# Side-chain changes in a nanobody designed against DinB

The target is the damage-inducible protein DinB from Sphingobacteriaceae.

Target sequence: MKAFFKEALVYNHDTNQQFARLLTENQGLERAHELFGHILSAHHIWNARLQAVTPQFAVWQNVSAGDYAVVDKENYGASISILDNVDLEAIIAYKTTKGDAFKNRVRDVLFHVINHSTYHRAQIASEFKRAGLGVPASDWIMYKRNLKG

Starting nanobody, numbered sequentially along the chain: QVQLVESGGGLVQAGGSLRLSCAASRRIRRLLGNAWFRQAPGKEREFVAKILSYDDFATYGDSVKGRFTISRDKGKNTVYLQMDSLKPEDTAVYYCAAFAVRIRGGIVKNEDYWGQGTQVTVSS

Predicted structure:
């Protein structure tokens, strides 16, 4: 199970790095930039919940186009550290901004991060297409077909 | 039980350099990363630098980017902050931190460690 999640996190990271480059080259795609900022911010928030960290370690960075690659790399590293240090069946407890309390398995949160990112990258790809711009296929199976080695 | 001890602080003239060290009394299990923070008199604590335990990936606060470098010696349980091109506004107490997790009753809990701080004073 952990080996599969490592592959999925690598996929998510590689694909986000690709989108970071595409978006840096296309600064005028306002909706696409909003969606990508949301991907990165949500991943950061979920990592903080998974780590049960205090605000001091979970320093939130402003997410502008200049920061996309760095924020994604930090998110990825934090998720890998979680995977290496926490059982997938372990429970995290957290509250929403409305104060509602929830508990989830680590594995379900890690999957959510990957799934949520993929969902919004598809919306970003639609913004590129609407603007007459090309974007490579980035879903899981296409990524696996294109791997070197 | 785990103690972090900072050293290397002191008085330096603007444009100078200092290297801070933070030694842990023993290896920290389930370590997520290390960080440096600073606090000037009358100001809130400010993030300076962070290093991830997985791959030593480092990130920096905007005010120190390009001037400060965080690094680790895993064998010595020690974290460093190399501070170059120091400015009077870098004057502060510098705190090192280590952030880890534990699992208790199947629930993930944080386990943070903080040093006592070391004074850095940069004169004009």
């Amino acid at each position: 199970m952990k080996a599969f999640f490592k592959e999925a996190l690598v996929y998510n990271h590689d694909t986000n790095q690709q989108f970071a480059r595409l978006l840096t080259e296309n600064q005028g795609l306002e909706r696409a930039h909003e969606l990508f900022g949301h991907i990165l911010s949500a991943h950061h928030i979920w990592n903080a919940r998974l780590q049960a960290v205090t605000p001091q370690f979970a320093v939130w960075q402003n997410v502008s186009a200049g920061d996309y690659a760095v924020v994604d790399k930090e998110n990825y590293g934090a998720s890998i550290s979680i995977l290496d240090n926490v059982d997938l069946e372990a429970i995290i407890a957290y509250k929403t901004t409305k104060g509602d309390a929830f508990k989830n398995r680590v594995r379900d949160v890690l999957f959510h991060v990957i799934n949520h990112s993929t969902y919004h990258r598809a919306q970003i790809a639609s913004e590129f297409k609407r603007a007459g711009l090309g974007v490579p296929a980035s879903d899981w199976i296409m990524y696996k077909r294109n791997l070197k080695g | 039980q785990v103690q972090l001890v900072e050293s290397g602080g002191g008085l330096v003239q603007a444009g100078g350099s200092l290297r801070l060290s933070c030694a842990a009394s023993r290896r920290i299990r389930r370590l997520l990363g290390n960080a440096w923070f600073r606090q000037a008199p009358g100001k809130e604590r400010e993030f300076v630098a962070k290093i991830l335990s997985y791959d030593d990936f480092a990130t920096y606060g905007d005010s120190v980017k390009g001037r400060f470098t965080i690094s680790r010696d895993k064998g010595k349980n020690t974290v460093y902050l190399q501070m170059d091109s120091l400015k009077p506004e870098d004057t502060a107490v510098y705190y090192c931190a280590a952030f880890a997790v534990r699992i208790r009753g199947g629930i993930v809990k944080n386990e943070d460690y903080w040093g006592q701080g070391t004074q850095v004073t940069v004169s004009s």

Every structure and binding outcome described here is a computational prediction, not a measurement.

## Mutant 1

The binder receives leucine in place of Lys50 (CDR2) and serine in place of Asn110 (CDR3). Lys50 forms a salt bridge with target Glu74, while Asn110 rests against target Ala52 and Val53.

The predicted consequence is a large loss of binding relative to the starting design, which remains the incumbent. No reliable pose emerges. Leucine cannot pair with a carboxylate, a plausible cause, though the shorter serine may also contribute.

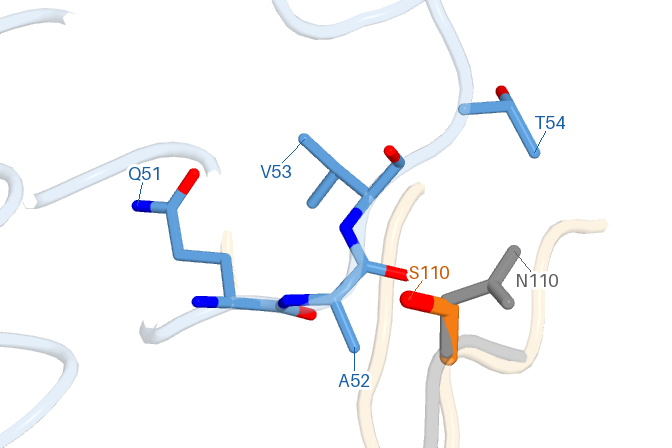
Serine in place of Asn110, overlaid on the earlier pose near target Gln51, Ala52 and Val53, with the old side chain gray, the new one orange and target residues blue. These views use one predicted model apiece and draw its polar contacts as dashes; some don't hold up in repeat predictions, and the text doesn't count them.

## Mutant 2

This mutant has threonine in place of both Leu32 (CDR1) and Val101 (CDR3), and tyrosine in place of Asp112 (CDR3). Leu32 touches target Gln51 and Ser81, Val101 also meets Gln51, and Asp112 has no consistent partner.

Predicted binding strength shrinks sharply, and the binder's placement becomes uncertain. Making both neighbors of target Gln51 more polar may spoil a snug patch.

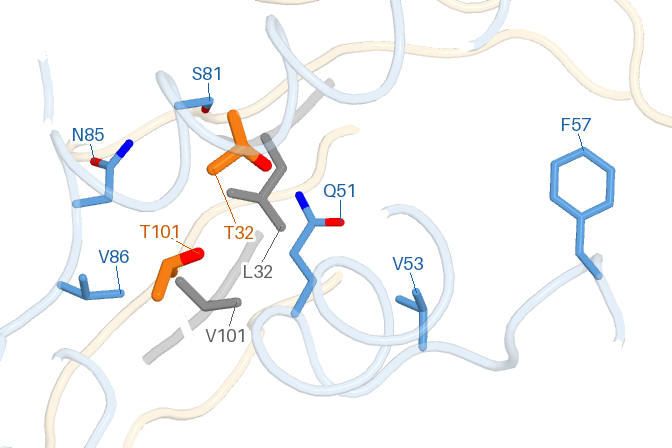
Threonine in place of Leu32 and Val101, with target Gln51, Val53, Ser81 and Asn85.

## Mutant 3

The changes are lysine in place of Arg30 (CDR1) and leucine in place of both Gly33 and Val108. Arg30 lies against target Asn85 and hydrogen-bonds to its backbone, while Gly33 has no steady contact. Val108, in CDR3, pairs backbone to backbone with target Ile91 and touches Ile92.

Expected affinity falls far below the incumbent's, with no dependable pose. Lysine keeps the charge but lacks arginine's broad hydrogen-bonding group; either leucine might also crowd its surroundings.

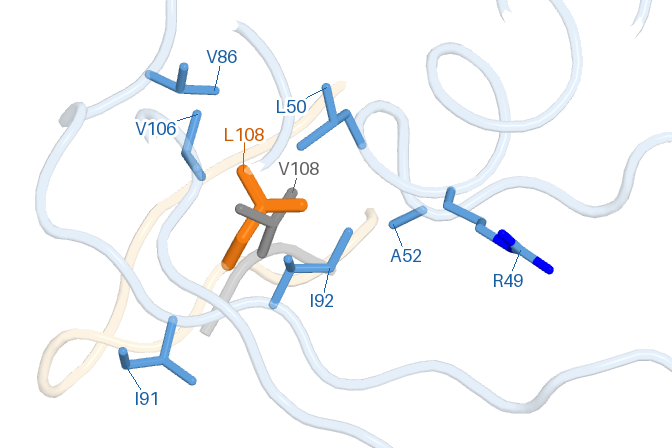
Leucine in place of Val108, with target Leu50, Val86, Ile91 and Ile92.

## Mutant 4

CDR2 takes leucine in place of Tyr54 and glutamate in place of Phe57. Both aromatic rings lie on a target helix, Tyr54 against Ile80 and Phe57 against Val70, Lys73 and Glu74.

The modelled interface becomes much weaker, and no pose can be trusted. Losing both rings probably uncovers the helix, and the new glutamate may repel target Glu74.

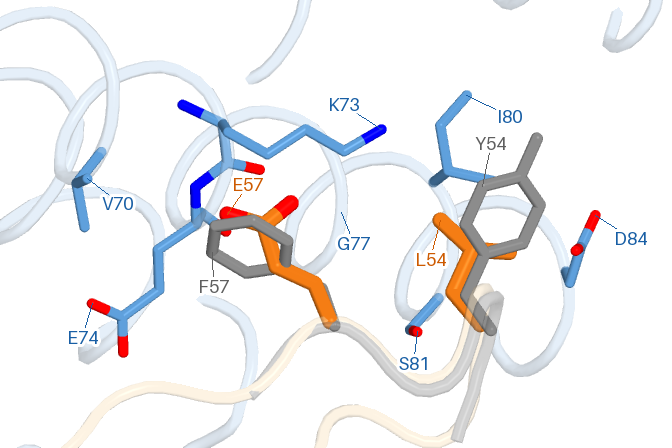
Leucine in place of Tyr54 and glutamate in place of Phe57, overlaid on the earlier pose beside target Val70, Lys73, Glu74 and Ile80.

## Mutant 5

The binder gets leucine in place of Ala35 (CDR1) and glutamine in place of Glu111 (CDR3). Neither original residue touches the target consistently.

The outcome is a predicted gain in binding, and this mutant becomes the incumbent. The new residues make no steady contacts either, but binder Phe99 now meets target Val53 while Asn110 lets go of it. The contacts do not explain the gain; an indirect adjustment of the loops is possible.

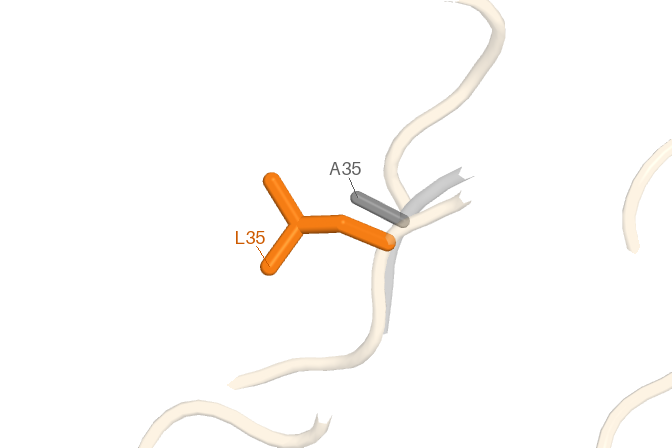
Leucine in place of Ala35, with no target residue near enough to draw.

## Mutant 6

Here we examine tyrosine in place of Arg30 and serine in place of Tyr54, replacing the binder's partners for target Asn85 and Ile80, respectively.

Predicted binding is greatly diminished, and the complex has no settled arrangement. Serine is probably too small to cover Ile80, and tyrosine may not reproduce arginine's hydrogen bond.

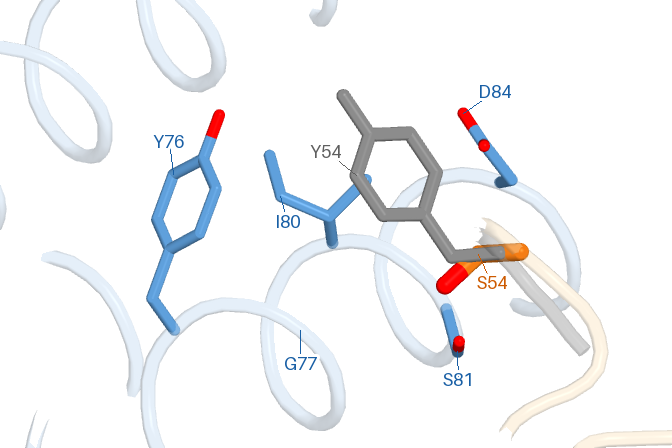
Serine in place of Tyr54, overlaid on the earlier pose near target Gly77, Ile80 and Ser81.

## Mutant 7

This mutant combines lysine in place of Arg30, which bonds to target Asn85, with glutamate in place of Lys50, which pairs with target Glu74.

The predicted consequence for complex formation is a heavy loss, without a credible pose. Charge reversal would turn attraction to Glu74 into repulsion, although the change at position 30 cannot be excluded as a cause.

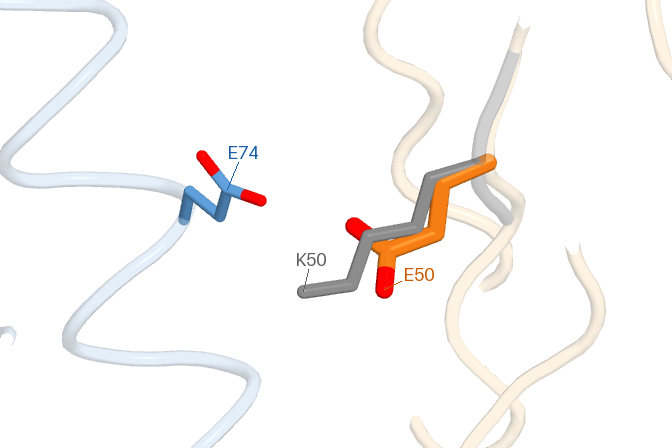
Glutamate in place of Lys50, overlaid on the earlier pose beside target Glu74.

## Mutant 8

The binder carries phenylalanine in place of Leu31 (CDR1) and aspartate in place of Gly106 (CDR3). Leu31 only grazes target Asn85, whereas Gly106 makes a backbone hydrogen bond with Ile91 on a target strand.

Computed binding strength shrinks drastically, and no firm pose is found. Glycine permits backbone angles that other residues resist, so aspartate might disturb the strand pairing; the ring's effect is unresolved.

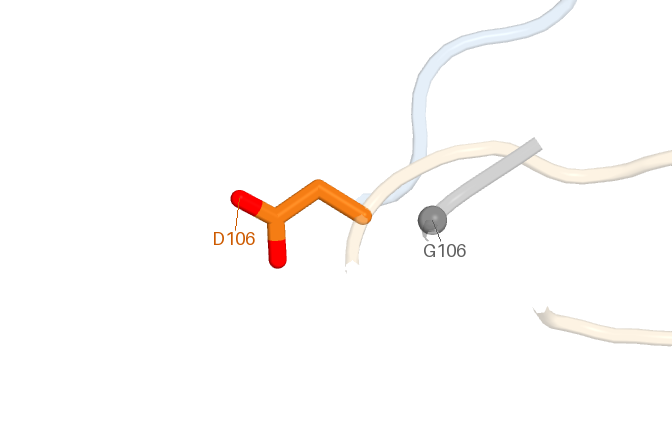
Aspartate in place of Gly106, with no target residue near enough to draw.

## Mutant 9

The changes are serine in place of Gly33, which has no regular target partner, and glutamine in place of Asn110, which now touches only target Ala52.

Predicted affinity improves on the incumbent's, so both changes are kept. Gln110 reaches target Ala52 and Val53, while Ser33 makes no steady contact. Binder Leu52, Phe57 and Phe99 lose touch with target Glu74, Val70 and Val53, respectively. Glutamine's extra methylene may suit the nonpolar loop, but serine could also be helping.

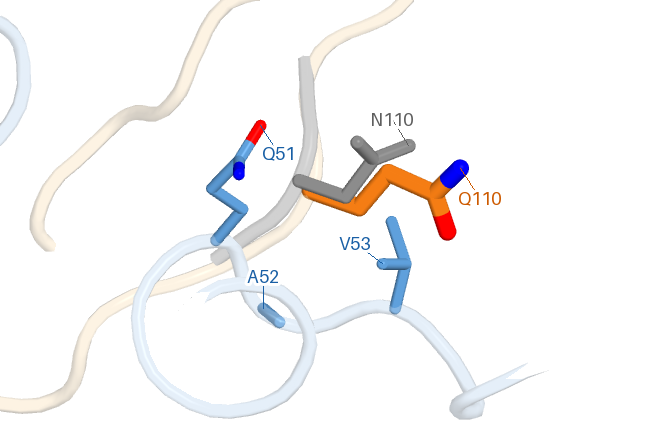
Glutamine in place of Asn110, with target Gln51, Ala52 and Val53.

## Mutant 10

CDR2 receives valine in place of Ser53 and proline in place of Ala58; CDR3 receives valine in place of Ile103. Ser53 hydrogen-bonds to target Ser81, Ala58 has no stable contact, and Ile103 brushes target Val86 and Ala90.

The modelled interface becomes stronger, making this the incumbent. Binder Val53 and Pro58 make no steady contacts, and Val103 skims only Val86. However, binder Leu52 and Phe57 regain target Glu74 and Val70. The lost hydrogen bond appears dispensable, perhaps because valine and proline hold CDR2 in a favorable shape.

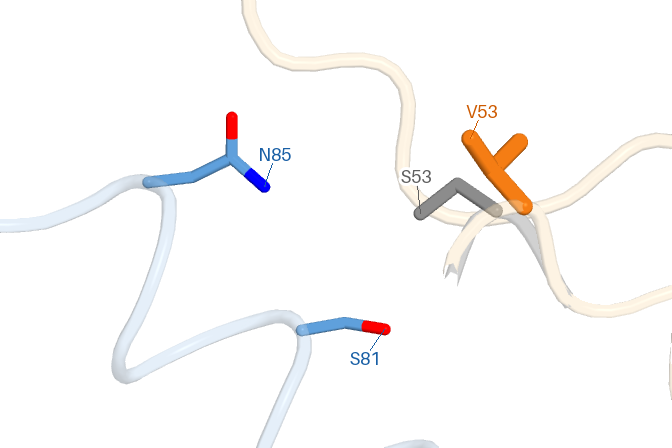
Valine in place of Ser53, with target Ser81 and Asn85.

## Mutant 11

This mutant has lysine in place of Arg29, asparagine in place of Arg30, and isoleucine in place of Val108. Arg29 has no steady partner, Arg30 bonds to target Asn85, and Val108 meets target Ile91 and Ile92.

The outcome is a predicted loss of binding. Ile108 keeps the strand contacts and adds target Val86 and Ala90, while Lys29 stays unengaged. Asn30 still touches Asn85 but loses the hydrogen bond, which may outweigh the added packing.

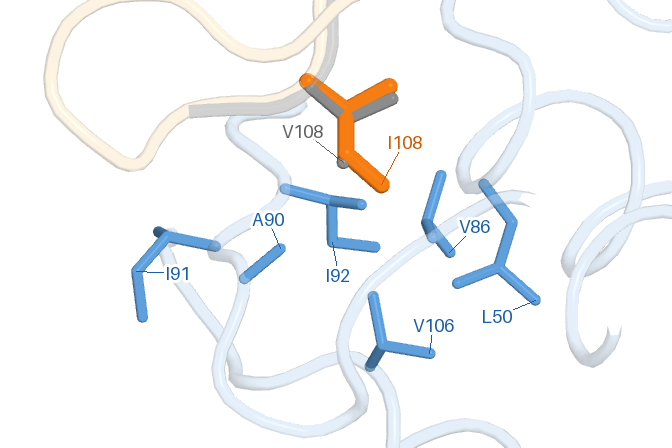
Isoleucine in place of Val108, with target Val86, Ala90, Ile91 and Ile92.

## Mutant 12

Here we examine arginine in place of Tyr54 and threonine in place of Phe57, exchanging the binder's rings over target Ile80 and over Val70, Lys73 and Glu74.

Expected binding is severely diminished, leaving the pose undetermined. As in mutant 4, the likely difficulty is losing broad, flat surfaces that cover the helix.

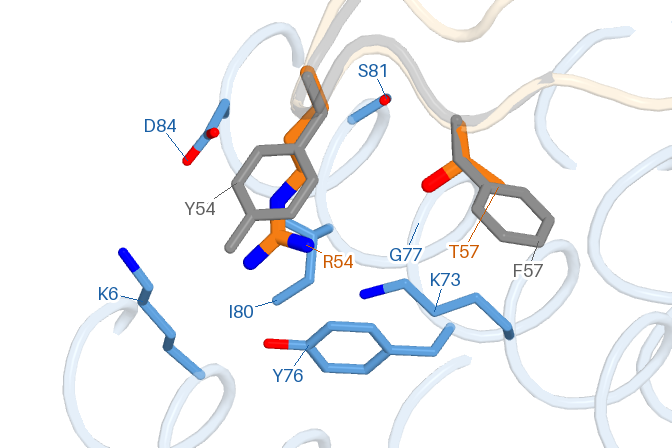
Arginine in place of Tyr54 and threonine in place of Phe57, overlaid on the earlier pose near target Lys73, Gly77 and Ile80.

## Mutant 13

The binder takes leucine in place of Arg30, histidine in place of Leu32, and tyrosine in place of Thr59 (CDR2). Arg30 bonds to target Asn85, Leu32 now touches target Gln51, Ser81 and Asn85, and Thr59 leans on target Glu74.

The prediction for complex formation is a major loss, with no convincing pose. Leucine's side chain cannot hydrogen-bond, and either new ring may fit poorly.

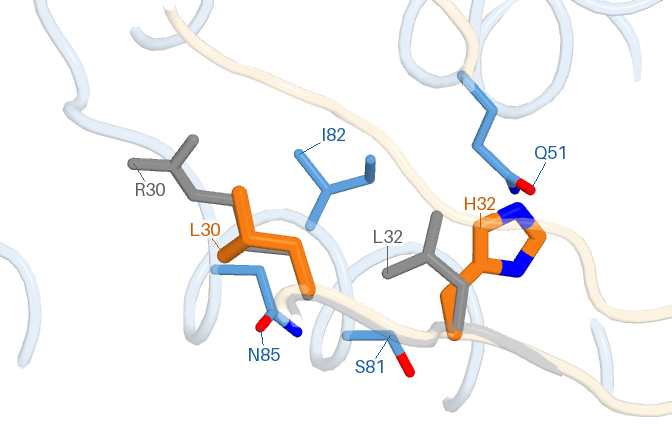
Histidine in place of Leu32 and leucine in place of Arg30, overlaid on the earlier pose beside target Gln51, Ser81 and Asn85.

## Mutant 14

The changes are tyrosine in place of Lys50, tryptophan in place of Thr59, and valine in place of Lys109 (CDR3). Lys50 and Thr59 both engage target Glu74; Lys109 just brushes target Ala52.

Predicted binding strength shrinks steeply, and the binder cannot be placed reliably. Glu74 would lose its countercharge and face two bulky rings, a likely mismatch.

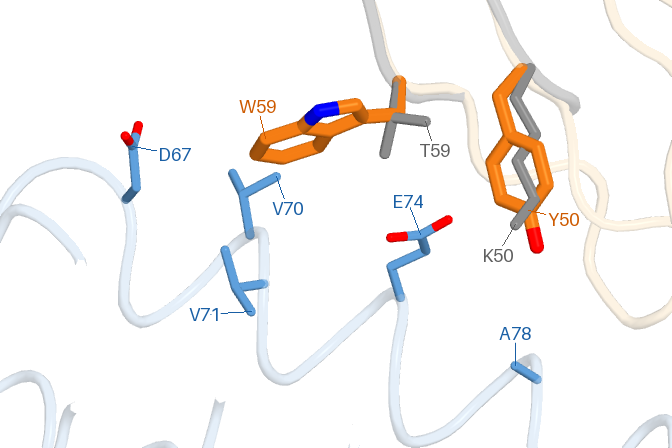
Tryptophan in place of Thr59 and tyrosine in place of Lys50, overlaid on the earlier pose near target Val70, Glu74 and Ala78.

## Mutant 15

The binder has phenylalanine in place of Leu32, which sits among target Gln51, Ser81 and Asn85, and asparagine in place of Thr59, which touches target Glu74.

Computed affinity declines far below the incumbent's. Yet Phe32 keeps leucine's partners and adds target Ile82, and Asn59 hydrogen-bonds to Glu74. Binder Gln110 loses target Val53, possibly because the larger ring shifts the fit. The contacts hardly explain so large a drop: more contacts need not mean better predicted binding.

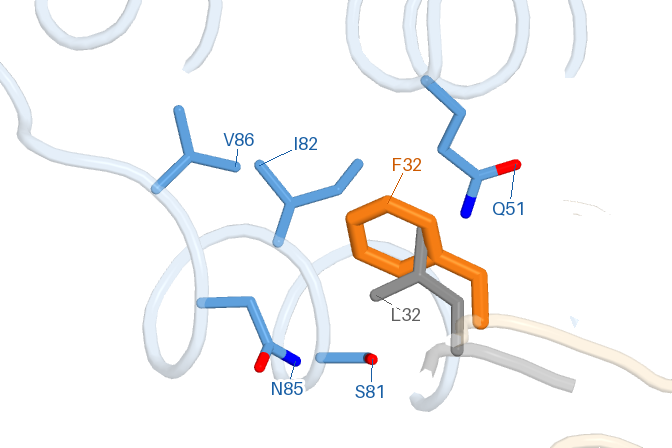
Phenylalanine in place of Leu32, with target Gln51, Ser81, Ile82 and Asn85.

## Mutant 16

This mutant carries serine in place of Thr59, isoleucine in place of Val101, and tyrosine in place of Gly106. The original residues touch target Glu74, Gln51 and the Ile91 backbone, respectively.

The predicted interface becomes far weaker, without a well-defined pose. Replacing glycine may again strain the strand pairing, though the two subtler changes could matter too.

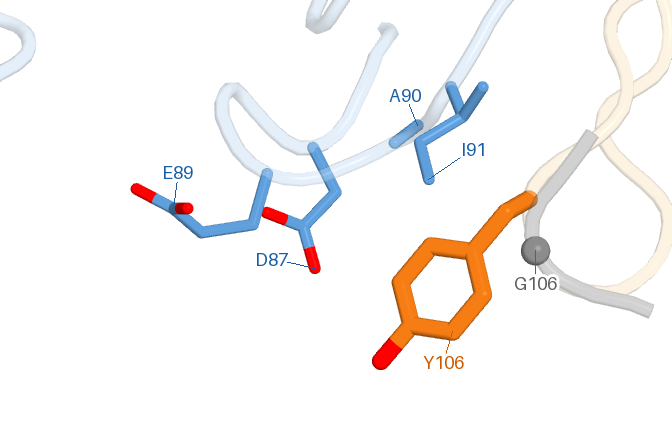
Tyrosine in place of Gly106, with target Asp87, Glu89, Ala90 and Ile91.

## Mutant 17

The binder receives arginine in place of Leu52, which lies against target Glu74 and Gly77, and tyrosine in place of Gly106, which bonds to target Ile91.

The outcome is a large predicted loss of binding, with no trustworthy pose. Arginine may be too bulky for the close approach at Gly77 despite the nearby negative charge, but the tyrosine, shared with mutant 16, could be responsible alone.

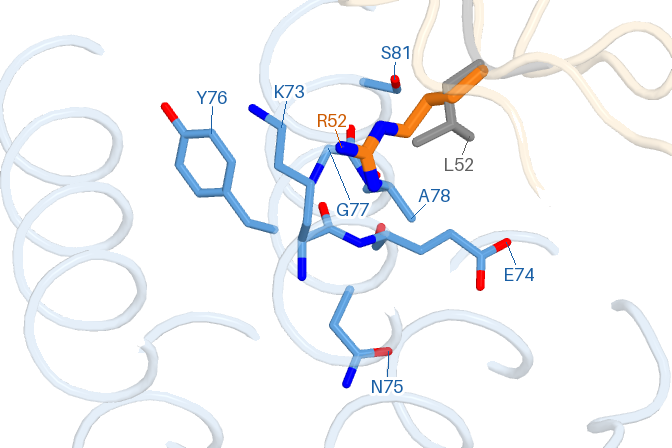
Arginine in place of Leu52, overlaid on the earlier pose near target Lys73, Glu74 and Gly77.

## What the target wants from a binder

The best design overall is mutant 10, which accumulates Ser33, Leu35, Val53, Pro58, Val103, Gln110 and Gln111. It is predicted to bind far better than the starting design, with moderate confidence in its interface.

Final sequence: QVQLVESGGGLVQAGGSLRLSCAASRRIRRLLSNLWFRQAPGKEREFVAKILVYDDFPTYGDSVKGRFTISRDKGKNTVYLQMDSLKPEDTAVYYCAAFAVRVRGGIVKQQDYWGQGTQVTVSS

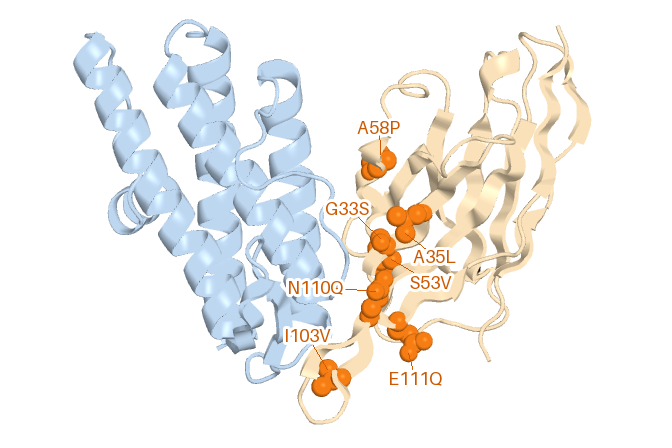
The final complex, with the target pale blue, the binder pale orange and side chains that differ from the start as orange spheres.

Along the target helix, the predictions favor complementary charges: binder Lys50 opposite Glu74, and binder Asp55 opposite Lys73, although Asp55 is never varied. They favor aromatic Tyr54 over target Ile80, aromatic Phe57 over target Val70, and compact Leu52 and Thr59 beside target Glu74.

Nearby, they favor binder Arg30 bonding to the target's Asn85 backbone, aliphatic Leu32 and Val101 against target Gln51, and the reach of Gln110 toward target Ala52 and Val53. At the target strand, they favor backbone pairing with Ile91 through Gly106 and Val108, with nonpolar Ile107 and Val108 covering target Ile91 and Ile92.

The predictions argue against removing the Lys50 charge, the CDR2 rings, Arg30 or Gly106, and against bulky rings at binder positions 32 and 59. The gains come mostly with changes outside these core contacts. Because every mutant combines changes, each single-position preference remains an inference.